# Substitutions in a nanobody against an enzyme related to lactoylglutathione lyase

The target was a predicted enzyme related to lactoylglutathione lyase, from Pseudomonadota.

Target sequence: MSQHEKLNYVEFGSTDLSATKAFFKAVFGWTFTDYGDQYTAFENQGLDGGFYQSDKVNTVENGGALLVLYSDSLAMTYDKVVNNGGTIVQDTFEFPGGYRFHFTEPSGNEFAVWSKTNS

Starting nanobody, numbered sequentially along the chain: EVQVVESGGGLVQPGGSLRLSCAASGFPSSFRILWMAWYRQAPGNQHERVAIIFFFGAIDYRDSVKGRFTISRDNAKNTGYLQMNSLKSEDTAVYYCATLLINEENGKDDSEYWGQGTQVTVSS

Computed backbone of the complex, before any changes:
């Protein structure tokens, strides 16, 4: 439900919408609604959002916002990322509160996953 | 009925400019244009996307037109534009406007509409 002046929606470019959708479906169970072949949307993943066809993608190096997913099992999520076409760009490290790694999905957008434990 | 009408094509010398317009009409006020794209087709070739603009302002261009073409839209008029500068003979084609309309009341009814095309000829 939309709340006044709260974060509500995120959008990312993708160089290959089919590959991006396949990755998020396989790793995180996301589902998508396509609007033609240039835009696809997802819902209820902490935020609603979309991916649009573009040669520009979101990375920390390029000054983009880092979106961080939570996992109950960092190791299992790590393996799913690697096995489904993701690339680890910062391997698992400790921070106050838990453990985290960064990856790029097949189109190149950077995300992170964190958990309370490294297991 | 929904109509998408291109205009602004013509004959121009290499290095010249043209501005194409794409006007969309004939749909209920509950609909919005989610994206508007320009495609082109030269004889014997398939359609290729030239540029796309989304209602939230994101834009993407084919590499061969970057820096020369500029897409824009006027949401109040349901009209989009393709400013084409520094035209080359390779830009000769029929240019088509494609729009995706979405029902903003439910977000699930969508339809894609194409215009009839406008000829652009770049020749000395």
């Amino acid at each position: 439900m939309s709340q006044h002046e709260k974060l509500n929606y995120v959008e990312f470019g993708s160089t290959d919408l089919s590959a991006t959708k396949a990755f998020f479906k396989a790793v995180f169970g996301w589902t998508f609604t396509d609007y033609g072949d240039q835009y696809t949307a997802f819902e209820n993943q902490g935020l609603d959002g979309g991916f649009y066809q573009s040669d520009k993608v979101n990375t920390v190096e390029n000054g983009g916002a880092l979106l961080v997913l939570y996992s109950d099992s960092l190791a299992m999520t790590y393996d799913k990322v690697v096995n489904n076409g993701g690339t680890i760009v910062q391997d698992t490290f400790e921070f106050p509160g838990g453990y985290r790694f960064h990856f790029t999905e097949p189109s190149g957008n950077e995300f992170a996953v964190w958990s309370k434990t490294n297991s | 009925e929904v109509q998408v009408v291109e205009s602004g094509g013509g004959l121009v010398q290499p290095g010249g400019s043209l501005r194409l317009s794409c006007a969309a009409s004939g749909f209920p006020s509950s609909f919005r244009i989610l994206w508007m794209a320009w495609y082109r087709q030269a004889p014997g070739n398939q359609h290729e996307r030239v540029a796309i603009i989304f209602f939230f302002g994101a834009i993407d261009y084919r590499d061969s037109v970057k820096g020369r073409f500029t897409i824009s839209r006027d949401n109040a008029k349901n009209t989009g534009y393709l400013q084409m500068n520094s035209l080359k003979s390779e830009d000769t084609a029929v240019y088509y406007c494609a729009t995706l309309l979405i029902n903003e009341e439910n977000g699930k009814d969508d339809s894609e509409y194409w215009g009839q095309g406008t000829q652009v000829t770049v020749s000395s």

All structures and changes in binding described here came from computation, not from measurement.

## W35L

The first variant replaced W35 in the binder's CDR1 with leucine. The tryptophan had hydrogen-bonded to the backbone of target Y35 and rested against target Q38. Predicted binding was greatly reduced, and the starting design remained the incumbent. The variant could not be placed reliably on the target. Leucine lacks both the indole NH and the broad ring, so either loss may have mattered.

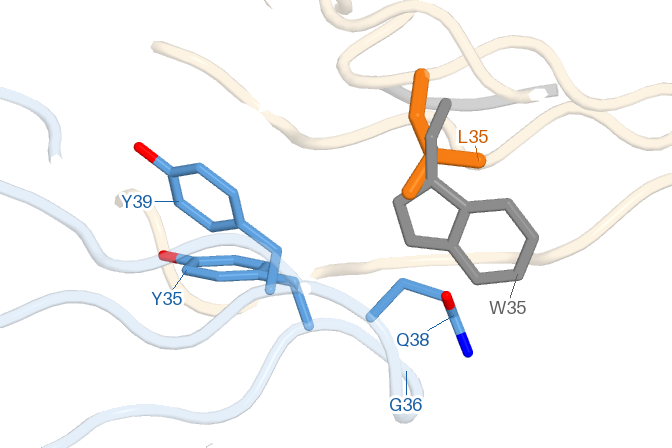
W35L near target Y35, G36, Q38 and Y39, with the old side chain in gray, the new one in orange and target residues in blue. In every panel, a dashed line is a polar contact in that particular model; the text goes by what most predictions agree on, which may be fewer bonds.

## I52Y

Binder I52, in CDR2, lay against target Q38 and was changed to tyrosine. The substitution was predicted to destabilize the complex severely and was dropped. No dependable bound arrangement emerged. The long, rigid phenol probably did not fit the space that isoleucine had occupied.

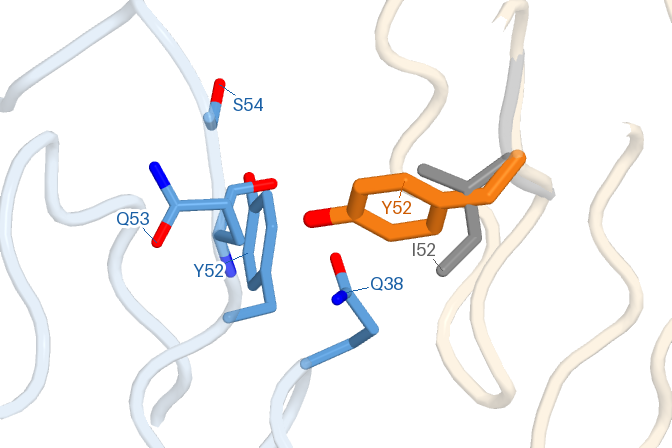
I52Y overlaid on the incumbent's pose, with target Q38, Y52, Q53 and S54.

## D110W

In CDR3, tryptophan replaced binder D110, which had touched target Y35. Predicted binding improved, and this variant became the incumbent.

W110 kept the contact with target Y35, extended it to G36 and hydrogen-bonded to the backbone of D34. Elsewhere, the binder's framework residue Y39 gained a hydrogen bond to target Q38. A broad ring with a polar group probably complemented this target loop better than a small carboxylate, which is costly to remove from water.

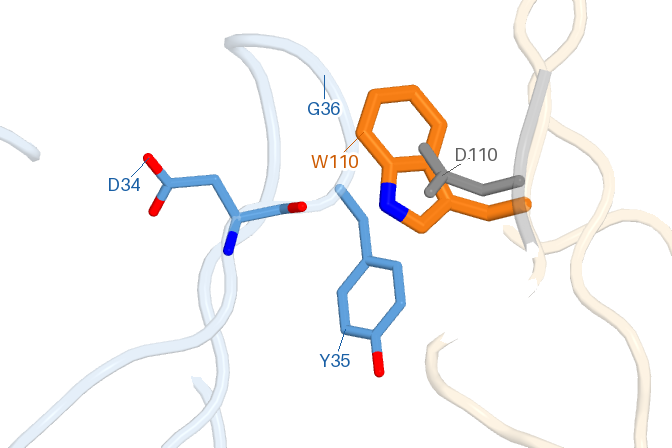
D110W beside target D34, Y35 and G36.

## G107L

Binder G107, also in CDR3, made a hydrogen bond from its backbone to target Y35. With leucine in its place, predicted binding was stronger, and G107L was carried forward with D110W.

The backbone bond persisted and no new contact appeared, so the contacts did not explain the gain. One possibility is that replacing flexible glycine helped hold the loop in its bound shape.

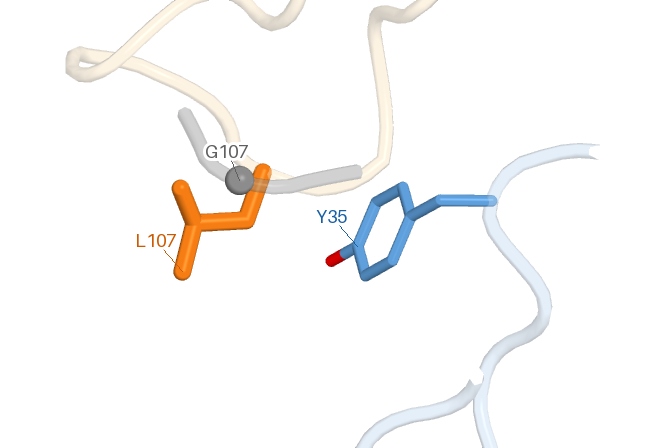
G107L with target Y35.

## F55Q

Glutamine was substituted for binder F55, a CDR2 residue that only grazed target E11. The change was predicted to stabilize the complex and joined the incumbent.

Q55 formed hydrogen bonds to E11 and Y39, both on strands of the target. Its neighbor, binder F56, gained contact with target Y9 and gave up target Y39 and Y52. An amide can pair with a carboxylate and a phenolic hydroxyl as a phenyl ring cannot, which was the likely advantage, although the repacking of F56 may have contributed.

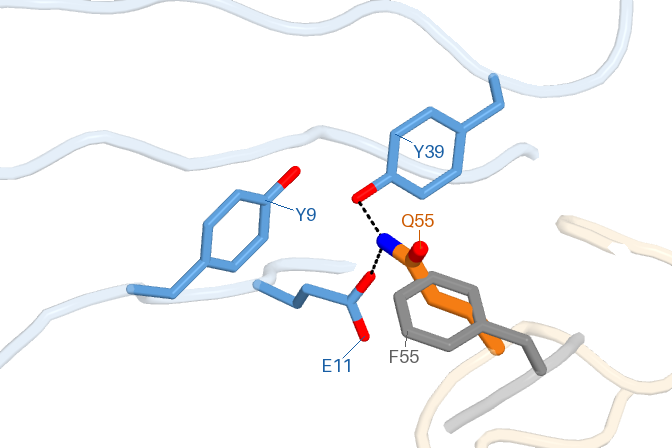
F55Q among target Y9, E11 and Y39.

## I52L

Binder I52, still resting on target Q38, was exchanged for its isomer leucine. This variant was inferior to the incumbent by the score, so isoleucine stayed.

L52 also touched target Q38, and binder R49, in the framework, now packed there as well. However, R49 lost the hydrogen bond it made in the incumbent to the backbone of target Q53, and binder D60 lost one to target S54. Together with I52Y, this suggested a site sensitive to shape, where even moving a branch could disturb nearby polar contacts.

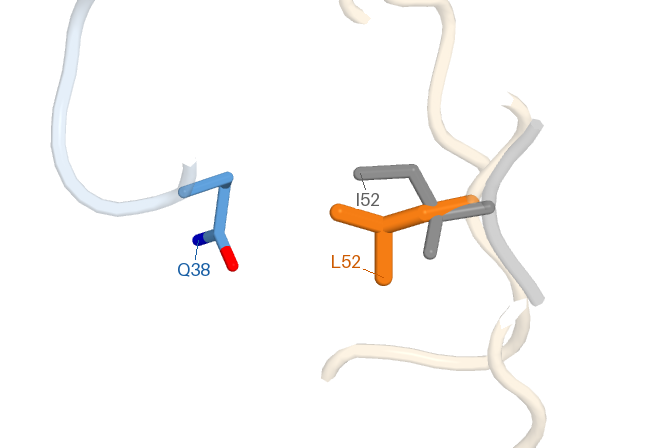
I52L next to target Q38.

## A58M

Methionine replaced binder A58, a CDR2 residue in contact with target Y52. Predicted binding was essentially unchanged, and alanine was retained. M58 met the same tyrosine, while binder D60 lost its hydrogen bond to the backbone of target D55. The longer side chain found no new partner, which may be why it added nothing.

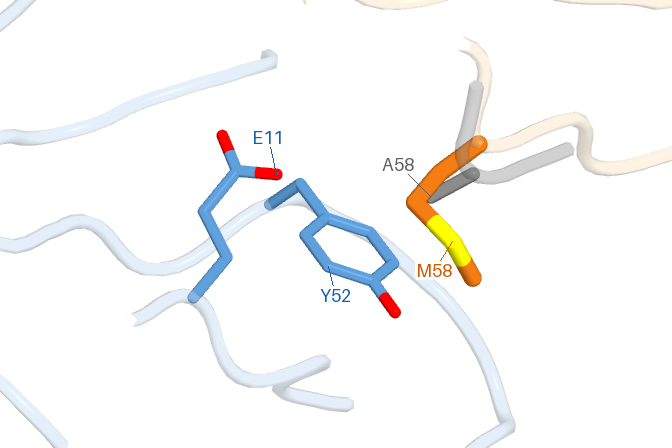
A58M with target E11 and Y52.

## W110L

Binder W110, which covered target Y35 and G36 and bonded to the backbone of D34, was changed to leucine. Predicted binding was far weaker, and the incumbent stood. The modelled placement was too uncertain for contacts to be assigned. Hydrophobicity alone was apparently insufficient here, since leucine offers neither a flat ring nor a side-chain hydrogen bond.

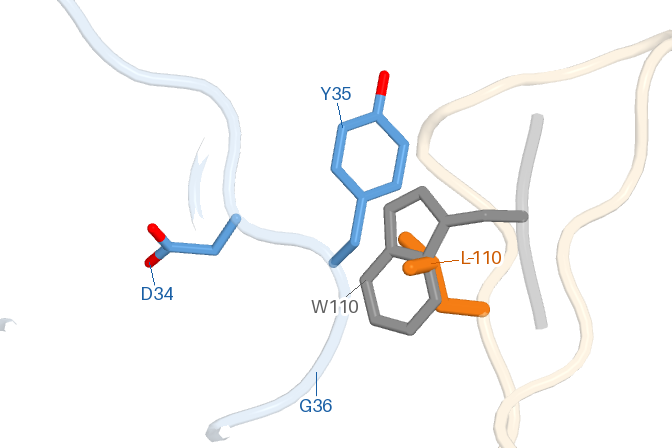
W110L alongside target D34, Y35 and G36.

## F56H

In CDR2, binder F56 lay against target Y9 and E11. Substituting histidine reduced predicted binding, and phenylalanine was kept.

H56 touched only target E11. Binder Q55 lost its hydrogen bonds to target E11 and Y39, and binder W110 lost its bond to the backbone of target D34. The smaller, more polar ring probably packed less well against Y9, and the effect seemed to spread across the interface.

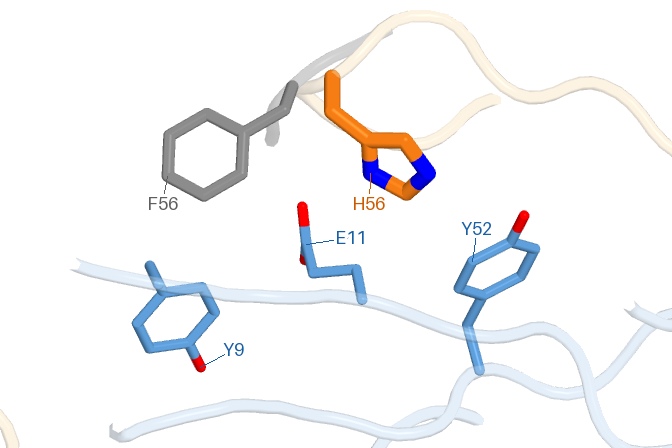
F56H near target Y9, E11 and Y52.

## W110Y

Tyrosine was tried in place of binder W110, the partner of target D34, Y35 and G36. The two designs were comparable by the score, and the incumbent kept its tryptophan.

Y110 lay along target T33, D34 and Y35 and preserved the hydrogen bond to the D34 backbone. Set beside aspartate and leucine, this result implied that the position favored an aromatic ring bearing a hydrogen-bonding group, whether indole or phenol.

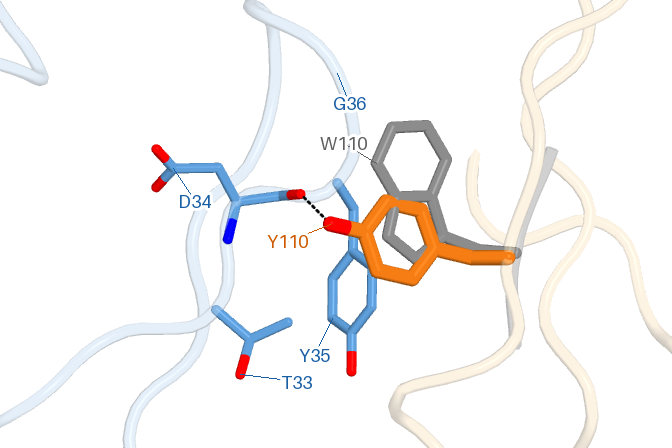
W110Y with target T33, D34, Y35 and G36.

## I59Q

Binder I59, in CDR2, had only marginal contact with target K56 and was replaced by glutamine. Predicted binding stayed about the same, and the substitution was not adopted. Q59 was just as peripheral, so the target probably had little means of distinguishing a nonpolar side chain from a polar one.

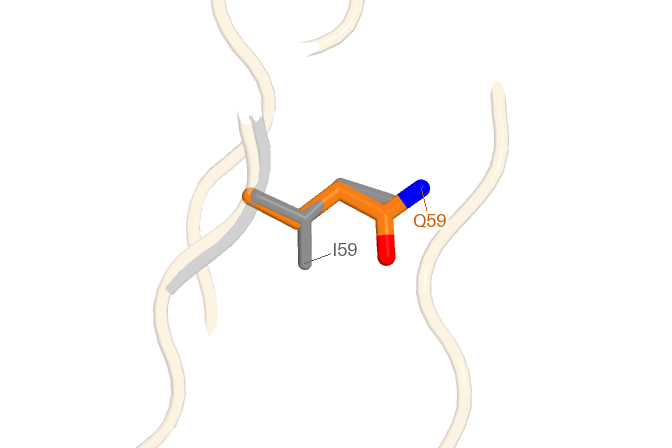
I59Q, with no target residue near enough to be drawn.

## D60H

Histidine replaced binder D60 in CDR2. The aspartate had touched target S54 and hydrogen-bonded to both S54 and the backbone of D55, while sitting near the negative charge of D55. The substitution was predicted to destabilize the complex and was set aside.

H60 contacted target S54 and D55 but made neither hydrogen bond. Binder R49 gained packing against target Q38 and lost its bond to the Q53 backbone. The lost bonds apparently outweighed any relief of charge repulsion.

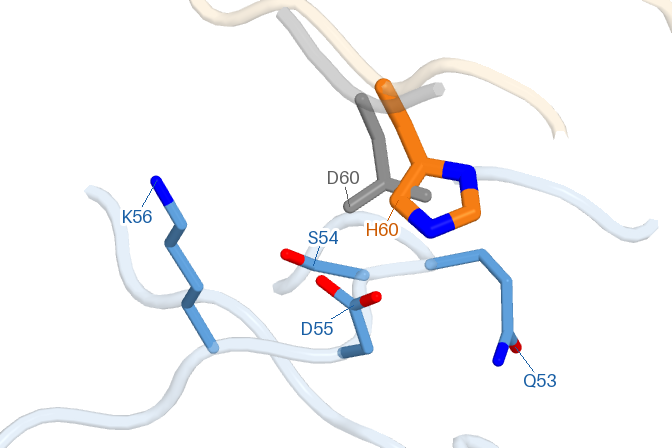
D60H beside target Q53, S54, D55 and K56.

## E112R

Binder E112, a CDR3 residue that just brushed target G36, had its charge reversed by substitution with arginine. There was no appreciable change in predicted binding, and glutamate remained. R112 did form a salt bridge with target D37. At the rim of an interface, competition from water and the cost of ordering a long side chain can cancel such an attraction, as may have happened here.

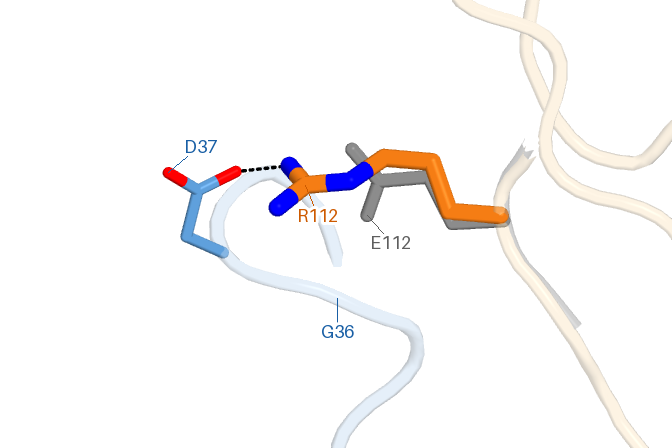
E112R with target G36 and D37.

## F56V

Valine took the place of binder F56, whose ring contacted target Y9 and E11. Predicted binding was sharply reduced, leaving the incumbent in place.

V56 touched target E11 and Y52 but not Y9. The hydrogen bonds from binder Q55 to target E11 and Y39 disappeared, as did that from binder R49 to the backbone of target Q53. Histidine had also lost Y9 and the Q55 bonds, suggesting that the phenyl ring both supplied packing and helped position its neighbor.

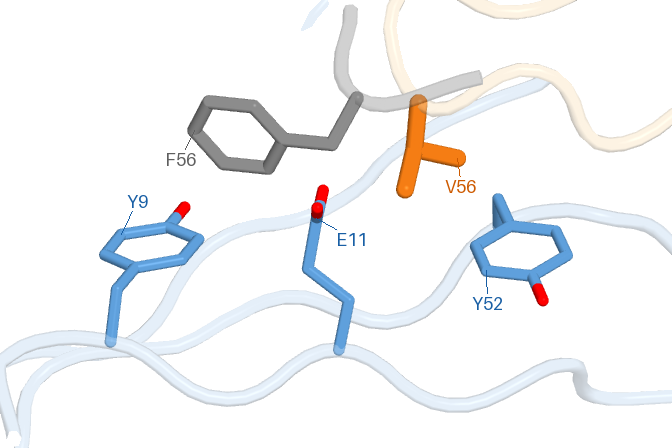
F56V among target Y9, E11 and Y52.

## L107P

Binder L107, whose backbone bonded to target Y35, was changed to proline. Predicted binding was much the same, and leucine was retained.

The hydrogen bond survived, presumably through the carbonyl, because proline has no backbone NH. Both leucine and proline restrict a chain more than glycine does, so their equivalence was consistent with an effect on loop flexibility.

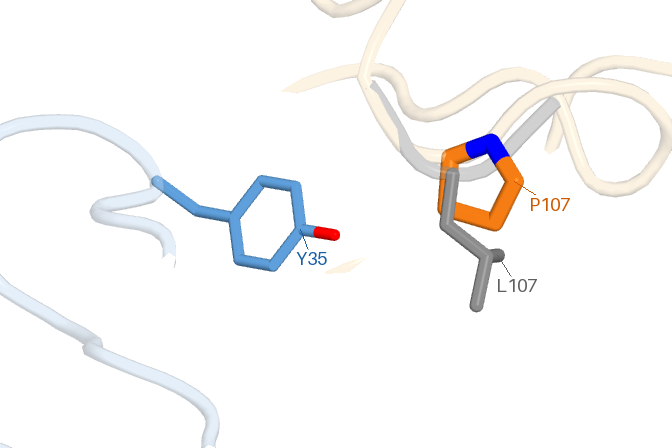
L107P next to target Y35.

## A58S

Serine added a hydroxyl to binder A58, which abutted target Y52. The variant was about level with the incumbent by the score and was not carried forward. Like methionine, serine maintained that contact while binder D60 lost its bond to the backbone of target D55. The position appeared tolerant in both size and polarity, and that bond alone seemed dispensable.

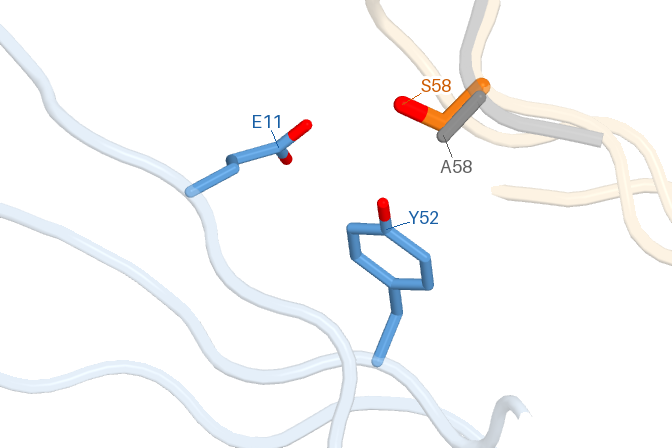
A58S near target E11 and Y52.

## Q55V

Binder Q55, hydrogen-bonded to target E11 and Y39, was replaced with valine. Weaker predicted binding followed, and glutamine stayed. V55 made no consistent contact with the target, probably because it was short and had no polar group to offer either partner.

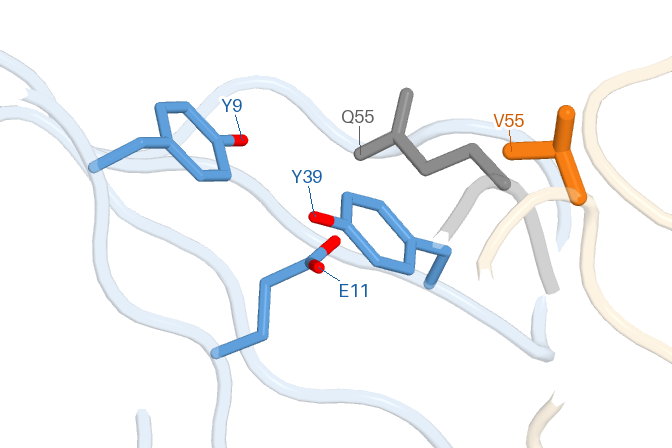
Q55V with target Y9, E11 and Y39.

## Q55M

Methionine, which is close to glutamine in length, was substituted for binder Q55 opposite target E11 and Y39. Predicted binding was reduced, and the incumbent was kept. M55 also failed to settle against the target. Reach alone therefore seemed insufficient, and the comparison with phenylalanine, valine and methionine pointed to the amide as the useful feature.

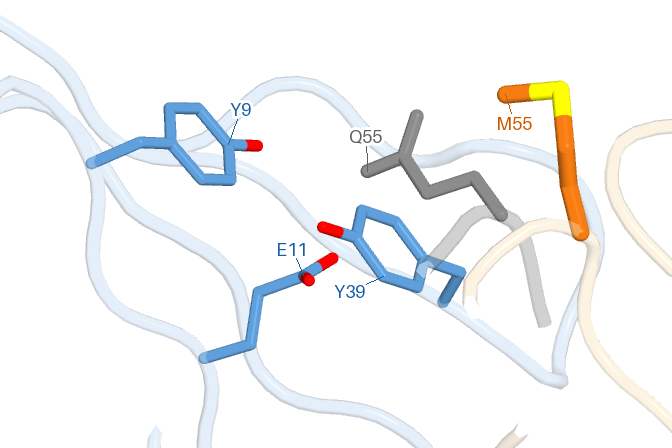
Q55M beside target Y9, E11 and Y39.

## F55Q, G107L and D110W together

The best design of the series carried F55Q, G107L and D110W. Its predicted binding was far stronger than that of the starting nanobody, and its interface was modelled with confidence.

Final sequence: EVQVVESGGGLVQPGGSLRLSCAASGFPSSFRILWMAWYRQAPGNQHERVAIIFQFGAIDYRDSVKGRFTISRDNAKNTGYLQMNSLKSEDTAVYYCATLLINEENLKDWSEYWGQGTQVTVSS

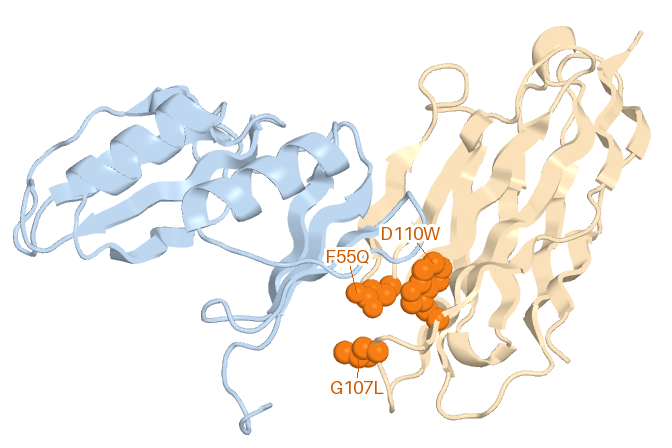
The whole final complex, with the target in pale blue, the binder in pale orange and the side chains from F55Q, G107L and D110W as orange spheres.

## What the target favored in a binder

Along the target segment from D34 to Q38, the predictions favored aromatic side chains that could both pack and hydrogen-bond to the backbone: tryptophan at binder position 35, and tryptophan or tyrosine at 110. Leucine or proline was preferable to glycine at 107. Binder L34, L100 and I102 added nonpolar contact with target Y35, and binder F54 spanned target Q38, Y39 and Y52, although none of these was varied.

In CDR2, the predictions favored glutamine at 55 to pair with target E11 and Y39, and phenylalanine at 56 to reach target Y9. They also favored isoleucine at 52 against target Q38, and aspartate at 60 for its hydrogen bonding to the target's S54 and D55 loop, despite the nearby like charge. The substitutions tried at binder positions 58, 59 and 112 made little difference, even when one added a salt bridge.

By the same predictions, the choices most to be avoided in the binder were leucine at 35 or 110, tyrosine at 52 and valine at 56. Leucine at 52, histidine at 56 or 60, aspartate at 110 and nonpolar side chains at 55 were also disfavored.